Designing a minibinder against ribosome maturation factor RimM

The target is ribosome maturation factor RimM from Spirochaetota: MPSKFSTEPESLIAIGSVRTSFGVHGWVKVASHSGEWPHFYALNSVVLEDVQTGNRIPFEIEGFTMHHGGGILKFAGLDSPEKAKMLAGREILAAREFAAPLGADEWYLKDLTGLAMVTEQGGELGKIVGVIEAADDILEVRRGDGSSFMVPFRQQFVSEPDFAAQTIVLFAPWLAE

The starting binder had this sequence: MRRERTPEEQRLLDLLREMLEARRRGKGFRYFSGRPGYRVRIRRSPSDVIEDFLRELRELRRR

Here is the predicted structure of the unmutated complex.
Amino acid sequence: MPSKFSTEPESLIAIGSVRTSFGVHGWVKVASHSGEWPHFYALNSVVLEDVQTGNRIPFEIEGFTMHHGGGILKFAGLDSPEKAKMLAGREILAAREFAAPLGADEWYLKDLTGLAMVTEQGGELGKIVGVIEAADDILEVRRGDGSSFMVPFRQQFVSEPDFAAQTIVLFAPWLAE
Amino acid sequence: MRRERTPEEQRLLDLLREMLEARRRGKGFRYFSGRPGYRVRIRRSPSDVIEDFLRELRELRRR
């Protein structure tokens, strides 16, 4: 009965965001969350999500090209700058296979969120709920009582995630005290 | 018998708590909890993590 991947909205990854309209024919400037662009050329469709309301609008992609070091997208059926401006700020969601490739040392925060951080003996300390972006990525782990502790995402402090077990091991338990 | 934290370990804990407080006051650090496209990278090479964080925190306090 295993489900390796959801084929529904849970399998979408935010690959960028809509910044502003571009031109008078409905193109938009986009930001890439990875800073990379090659995967945008392969897009056939995306879902644009309003991050405040959760509202999602599917669009087919009519075109993508680079302009002065940044990407611009054209959505099918959207041909006016007024309608393009209304999309500003939306997240651009795509199926995982259209996201930028992960490096060997990287994971999506979405996949880490909810993992149990455990001791080497298997005792659960809490669950990953977010990350602070600093010189290192620093995981926030929420305890059962609602308090949190912080763990720099470093090999000396934690294992790689184990998605079969849905755990990550803390080697430095004093960080959880 | 309870293991005591070393002074270096306590310093790191104090720095991590200061970074969280600085972020909560809007002082420079970004926090991500619901962004499905954010990539998190594990650091594999040893470094002086305390000095890295202390440098970053000092720069935040100058703003």

All structures and binding outcomes described here were computed, and none was measured.

Round 1. Replacing Arg35 with Tyr, in a binder loop, left the ranking about the same. Tyrosine retained arginine's hydrogen bond to target His33, while its packing moved from His33 to target Glu91. The positive charge appeared dispensable, and the starting design remained the parent sequence.

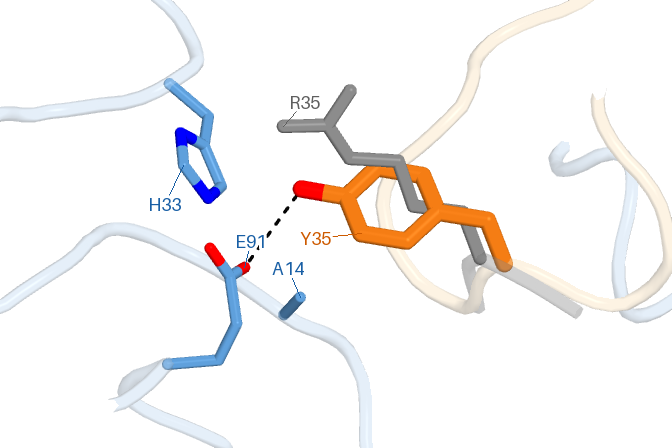
Arg35 to Tyr near target Ala14, His33 and Glu91, with the old side chain gray, the new one orange and target residues blue. The close-ups each come from a single predicted structure, whose polar contacts are dashed; only those that persist from model to model count as bonds in the text.

Round 2. Met19 to Glu, in the binder's first helix, made no clear difference to predicted binding. Methionine had packed against target Ile138, whereas glutamate only grazed target Ile132. A carboxylate is a poor partner for such nonpolar residues, so the tolerance suggests that this contact contributed little. The parent kept Met19.

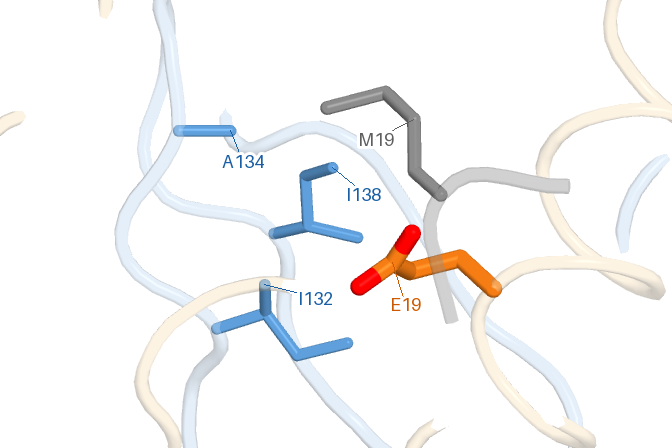
Met19 to Glu beside target Ile132, Ala134 and Ile138.

Round 3. Phe32 to Met in the first strand, Val40 to Ala in the second and Glu56 to Arg in the second helix together ranked level with the parent. Met32 preserved the contacts with target Val131 and Glu133. Ala40 kept the backbone hydrogen bond to target Trp107 but no longer reached target Leu112, and binder Arg56 put a positive charge near target Arg154. Elsewhere, binder Arg2 gained a salt bridge to target Glu177, so gains and losses may have cancelled. None of the replacements was kept.

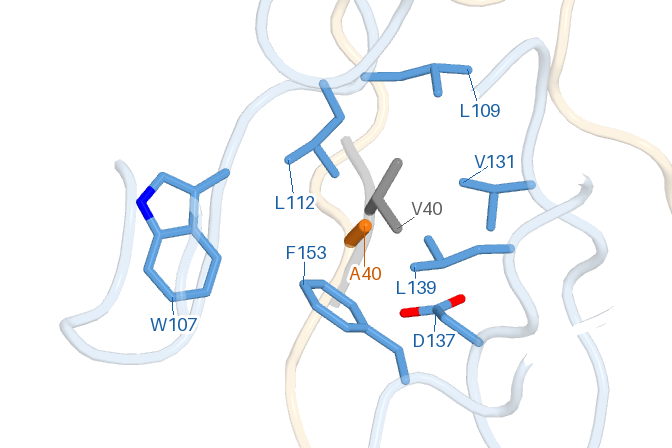
Val40 to Ala among target Trp107, Leu112, Asp137, Phe153 and their neighbors.

Round 4. With Leu12 changed to Tyr in the first helix, the binder was predicted to bind more weakly. Leucine had rested on target Phe157, and the larger ring also reached target Pro152 and Trp174. However, binder Asp52 lost its salt bridge to target Arg154. The added bulk may have disturbed the seating of the helices, outweighing the extra packing. Leu12 stayed.

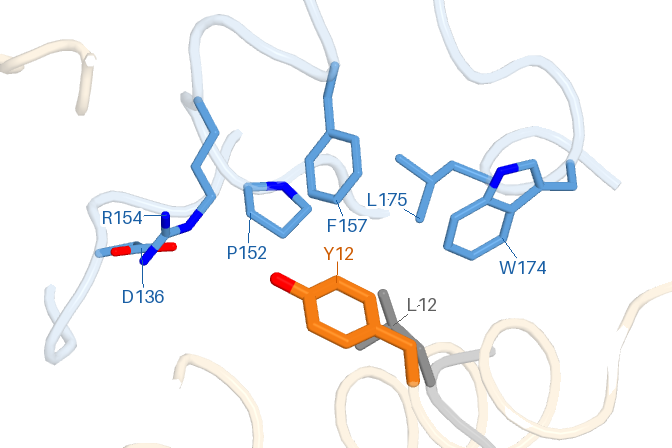
Leu12 to Tyr near target Pro152, Arg154, Phe157 and Trp174.

Round 5. Pro36 to Ser, in the loop between the binder's strands, gave a predicted gain. Proline had packed on target Ala14. Serine hydrogen-bonded to target His33, packed on Leu109 and made a backbone hydrogen bond with Lys110. Its neighbors also engaged, with the backbone of binder Gly34 bonding to target Thr113 and that of binder Arg35 to target Ala14. Proline restricts the chain and lacks an amide hydrogen, so removing it probably let the loop settle against the target, with the serine hydroxyl adding a polar contact. This design became the parent sequence.

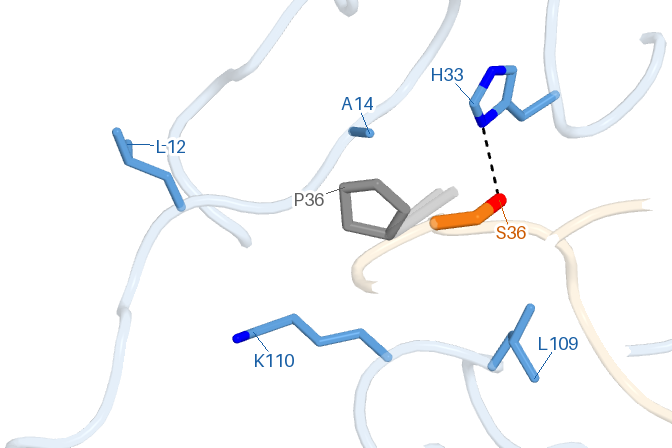
Pro36 to Ser near target Ala14, His33, Leu109 and Lys110.

Round 6. Leu13 to Ile, in the first helix, produced neither a predicted gain nor a loss. The side chain's packing shifted from target Leu175 to Trp174. One aliphatic residue apparently served this hydrophobic patch as well as the other, and the parent was unchanged.

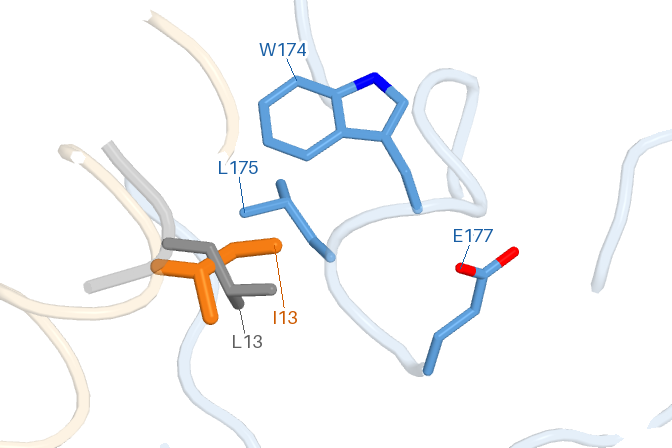
Leu13 to Ile beside target Trp174, Leu175 and Glu177.

Round 7. Leu13 to Ile and Leu20 to Arg in the first helix, combined with Tyr38 to Lys just before the second strand, ranked better. Ile13 now touched both target Trp174 and Leu175. Arg20 stayed on target Met150, exchanging leucine's contacts with Glu140 and Ser148 for one with Ile132; arginine's long stem can pack in this way despite its charged tip. Lys38 kept the backbone bond to target Leu109 and formed salt bridges with Glu133 and Asp137, where tyrosine had offered packing and a hydrogen bond. A positive charge plausibly suits that acidic pair, but no single replacement could be credited. All three were carried into the new parent sequence.

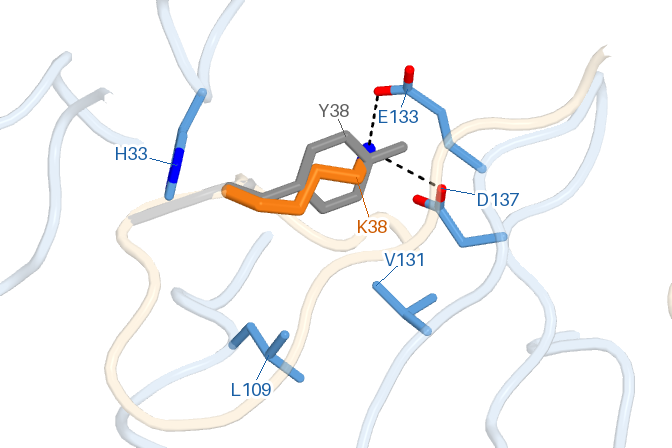
Tyr38 to Lys near target Leu109, Val131, Glu133 and Asp137.

Round 8. Three loop replacements, Arg35 to Tyr, Ser36 to Asp and Ile42 to Arg, brought a predicted loss. Tyr35 lacked arginine's hydrogen bonds to target Pro9 and Ala14. Asp36 kept the backbone bond to target Lys110 but gave up serine's contacts with His33 and Leu109. Arg42 formed salt bridges with target Asp105 and Glu160, yet lost isoleucine's packing on Trp107. The new charge pairs may not have repaid the lost packing and hydrogen bonds, although the cause was not isolated. The set was discarded.

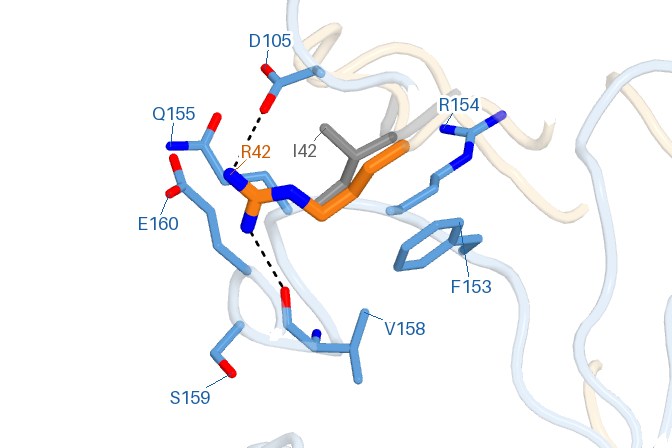
Ile42 to Arg near target Asp105, Phe153, Val158 and Glu160.

Round 9. Arg35 to Tyr, made alone in the current parent, ranked about the same. Tyrosine kept the backbone bond to target Ala14 and dropped the contacts with Pro9, Leu93 and Lys110, while removing a positive charge from beside target Arg56. It was not adopted, but its neutrality suggested that the loss in round 8 involved Asp36, Arg42 or the combination.

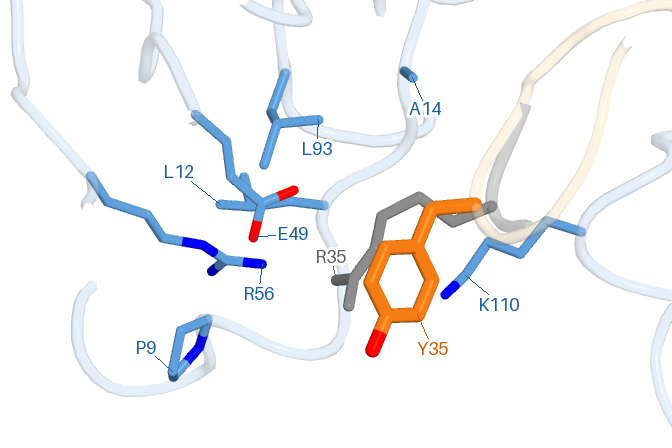
Arg35 to Tyr near target Pro9, Ala14, Arg56, Leu93 and Lys110.

Round 10. Changing Arg30 to Asn, just before the first strand, left predicted binding essentially unchanged. The salt bridge to target Glu133 became a neutral hydrogen bond, and the bond to the backbone of target Ser32 disappeared. Backbone pairing with Glu133 survived and may matter more here than charge. The parent kept Arg30.

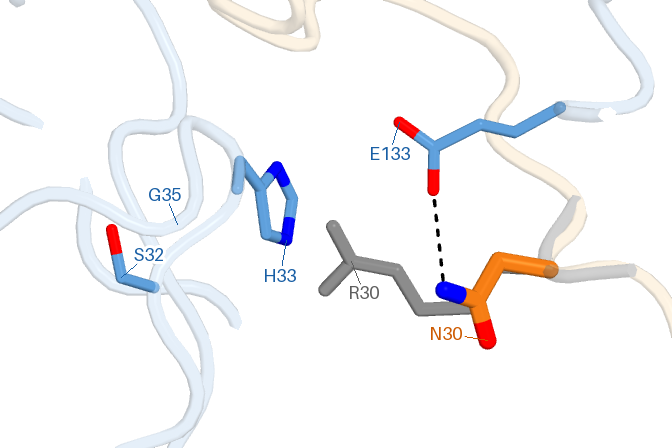
Arg30 to Asn near target Ser32, His33 and Glu133.

Round 11. Glu9 to Gln, in the first helix, also ranked alongside the parent. Glutamine, similar in shape but uncharged, still packed on target Trp174 without making glutamate's hydrogen bond to it. That bond seemed to add little, and Glu9 remained.

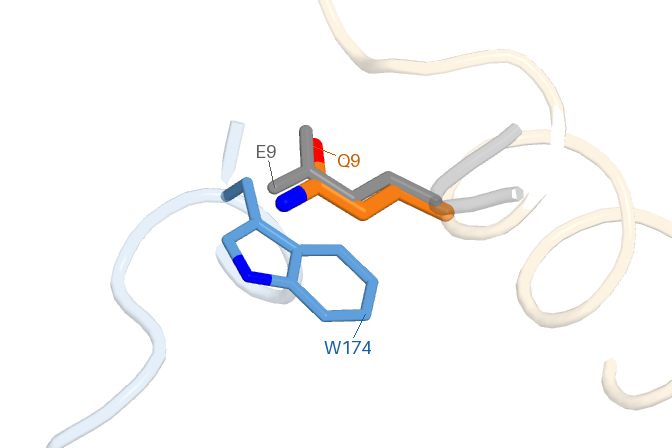
Glu9 to Gln beside target Trp174.

Round 12. Phe32 to Tyr in the first strand, with the loop replacements Arg35 to Tyr and Arg43 to Asn, gave no clear predicted change. Tyr32 reproduced phenylalanine's contacts with target His33, Val131 and Glu133, and Tyr35 rested on target Glu49. Asn43 traded the salt bridge to target Asp136 for a hydrogen bond and kept the backbone bonds to Phe153 and Gln155. It also removed a like charge near target Arg154, which may have offset the lost attraction. The parent stood.

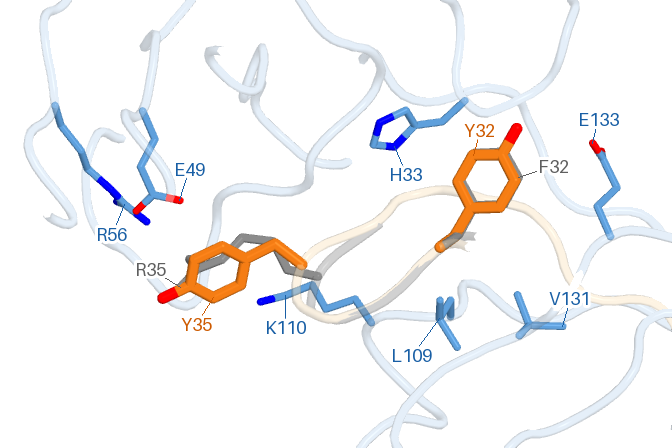
Arg35 to Tyr and Phe32 to Tyr near target His33, Glu49, Val131 and Glu133.

Round 13. The binder ranked worse when Ile13, in the first helix, was replaced with His. Isoleucine had packed against target Trp174 and Leu175, but histidine left both and made only marginal contact with Glu177. Given that leucine and isoleucine had performed alike, the position probably needs a nonpolar side chain on this patch. Ile13 was retained.

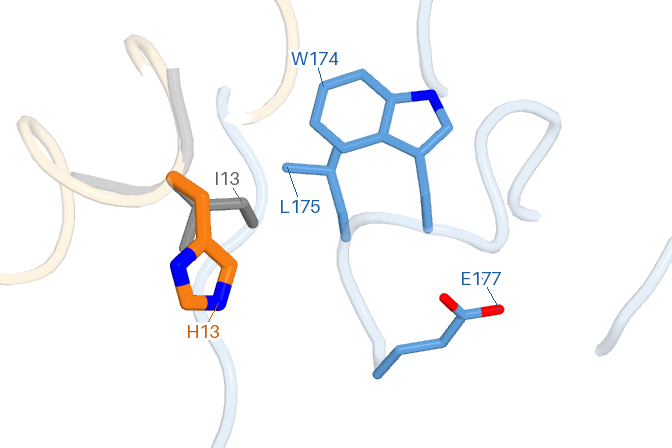
Ile13 to His beside target Trp174, Leu175 and Glu177.

Round 14. Arg41 to Leu, in the second strand, caused a large predicted loss. Arginine had lain against target Asp105 and Glu106, forming a salt bridge with the latter, while its backbone bonded to target Asp137. Leucine instead bonded to the backbone of target Trp107 and packed on Leu109, Leu112, Val131, Asp137 and Phe153, the very contacts that binder Val40 made in the parent. This suggests that the strand slipped out of register, with leucine drawn from an acidic surface into the neighboring hydrophobic pocket. The parent kept Arg41.

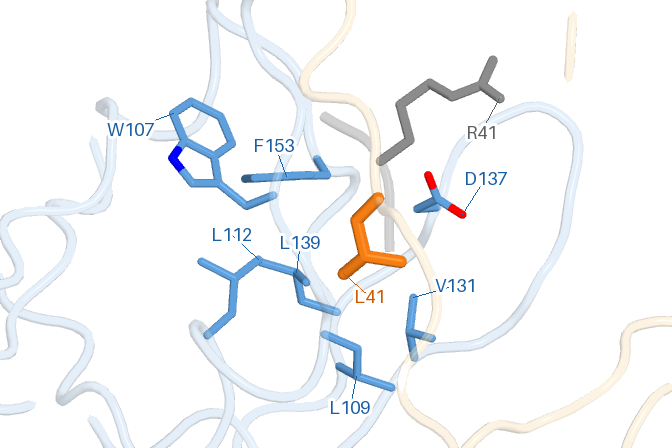
Arg41 to Leu, with the old binder laid onto the new pose, near target Trp107, Leu109, Leu112, Val131 and Phe153.

Round 15. Arg35 to Tyr and Arg43 to Asn in the loops, plus Glu56 to Ala in the second helix, were predicted to bind about as tightly as the parent. Tyr35 kept its backbone bond to target Ala14 and touched Lys110, while Asn43 again hydrogen-bonded to target Asp136. Ala56 lost glutamate's packing on target Ala134 and its bond to the backbone of Ala135, but binder Phe53 gained contact with Ala135, perhaps compensating. These replacements were not carried forward.

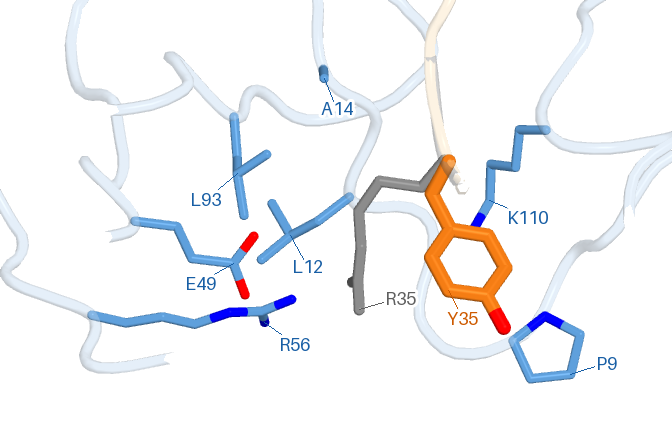
Arg35 to Tyr near target Ala14, Arg56, Leu93 and Lys110.

Round 16. Arg35 to Gln, in the loop between the strands, did not clearly move the ranking. Glutamine gave up arginine's packing, hydrogen-bonded to target Lys110 and preserved the backbone bond to Ala14. With arginine, tyrosine and glutamine all tolerated, side-chain identity seemed to matter little here. Arg35 stayed.

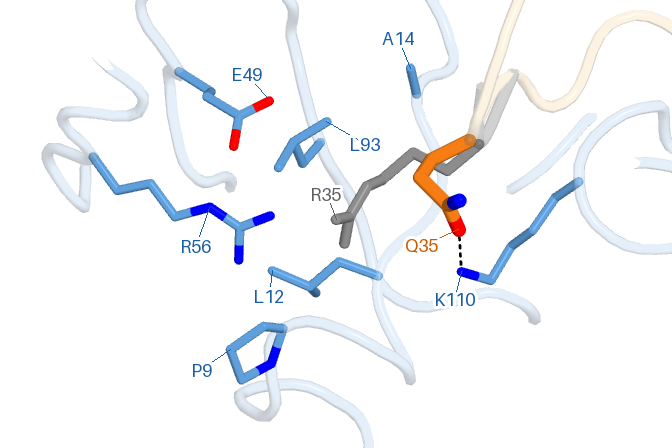
Arg35 to Gln near target Ala14, Arg56, Leu93 and Lys110.

Round 17. Returning Lys38 to Tyr, just before the second strand, ranked about the same. The salt bridges to target Glu133 and Asp137 gave way to packing and a hydrogen bond to Asp137, while the backbone bond to target Leu109 persisted. Those salt bridges were therefore unlikely to explain round 7 by themselves. Since Ile13 alone had also been neutral, Arg20 or a joint effect was the likelier source, though Arg20 was never tested alone. The parent kept Lys38.

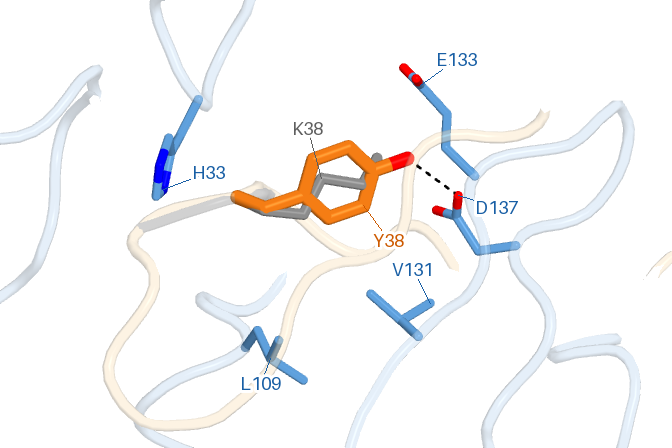
Lys38 to Tyr near target Leu109, Val131, Glu133 and Asp137.

The best design was the one from round 7, carrying Leu13 to Ile, Leu20 to Arg, Pro36 to Ser and Tyr38 to Lys. It ranked far better than the starting binder, and its interface was predicted with confidence. Its sequence was: MRRERTPEEQRLIDLLREMREARRRGKGFRYFSGRSGKRVRIRRSPSDVIEDFLRELRELRRR

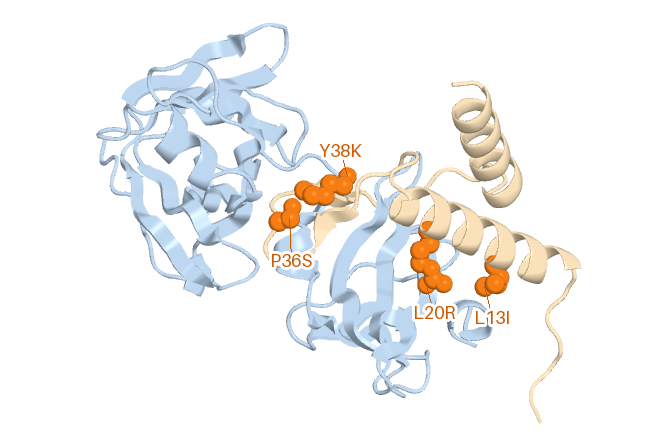
The final complex, with the target pale blue, the binder pale orange and the side chains that differ from the start as orange spheres.

Against RimM, the predictions favor a binder whose extended segments pair with the target backbone. Binder positions 30 and 32 bonded to target Glu133 and Val131, and positions 38 to 43 ran along target Leu109, Trp107, Asp105, Phe153 and Gln155. The favored pattern in the latter stretch alternates nonpolar and charged side chains: Val40 in the pocket by target Leu112 and Phe153, Arg41 facing acidic Asp105 and Glu106, and Ile42 against target Trp107. In the preceding loop, the predictions prefer serine to proline at binder position 36.

On the first helix, they favor aliphatic side chains, with leucine at binder position 12 against target Phe157 and leucine or isoleucine at 13 against target Trp174 and Leu175. Arginine at 20, beside target Met150, belongs to the best combination. Binder positions 9, 19, 30, 35 and 38 each tolerated a replacement alone, as did 32, 43 and 56 within combinations.

The predictions argue most strongly against leucine at binder position 41, and also against a bulky tyrosine at 12, a polar histidine at 13 and the combination containing Asp36 and Arg42. Extra contacts or salt bridges did not reliably improve the ranking, so preserving the strand register and the existing hydrophobic fit appears to matter more.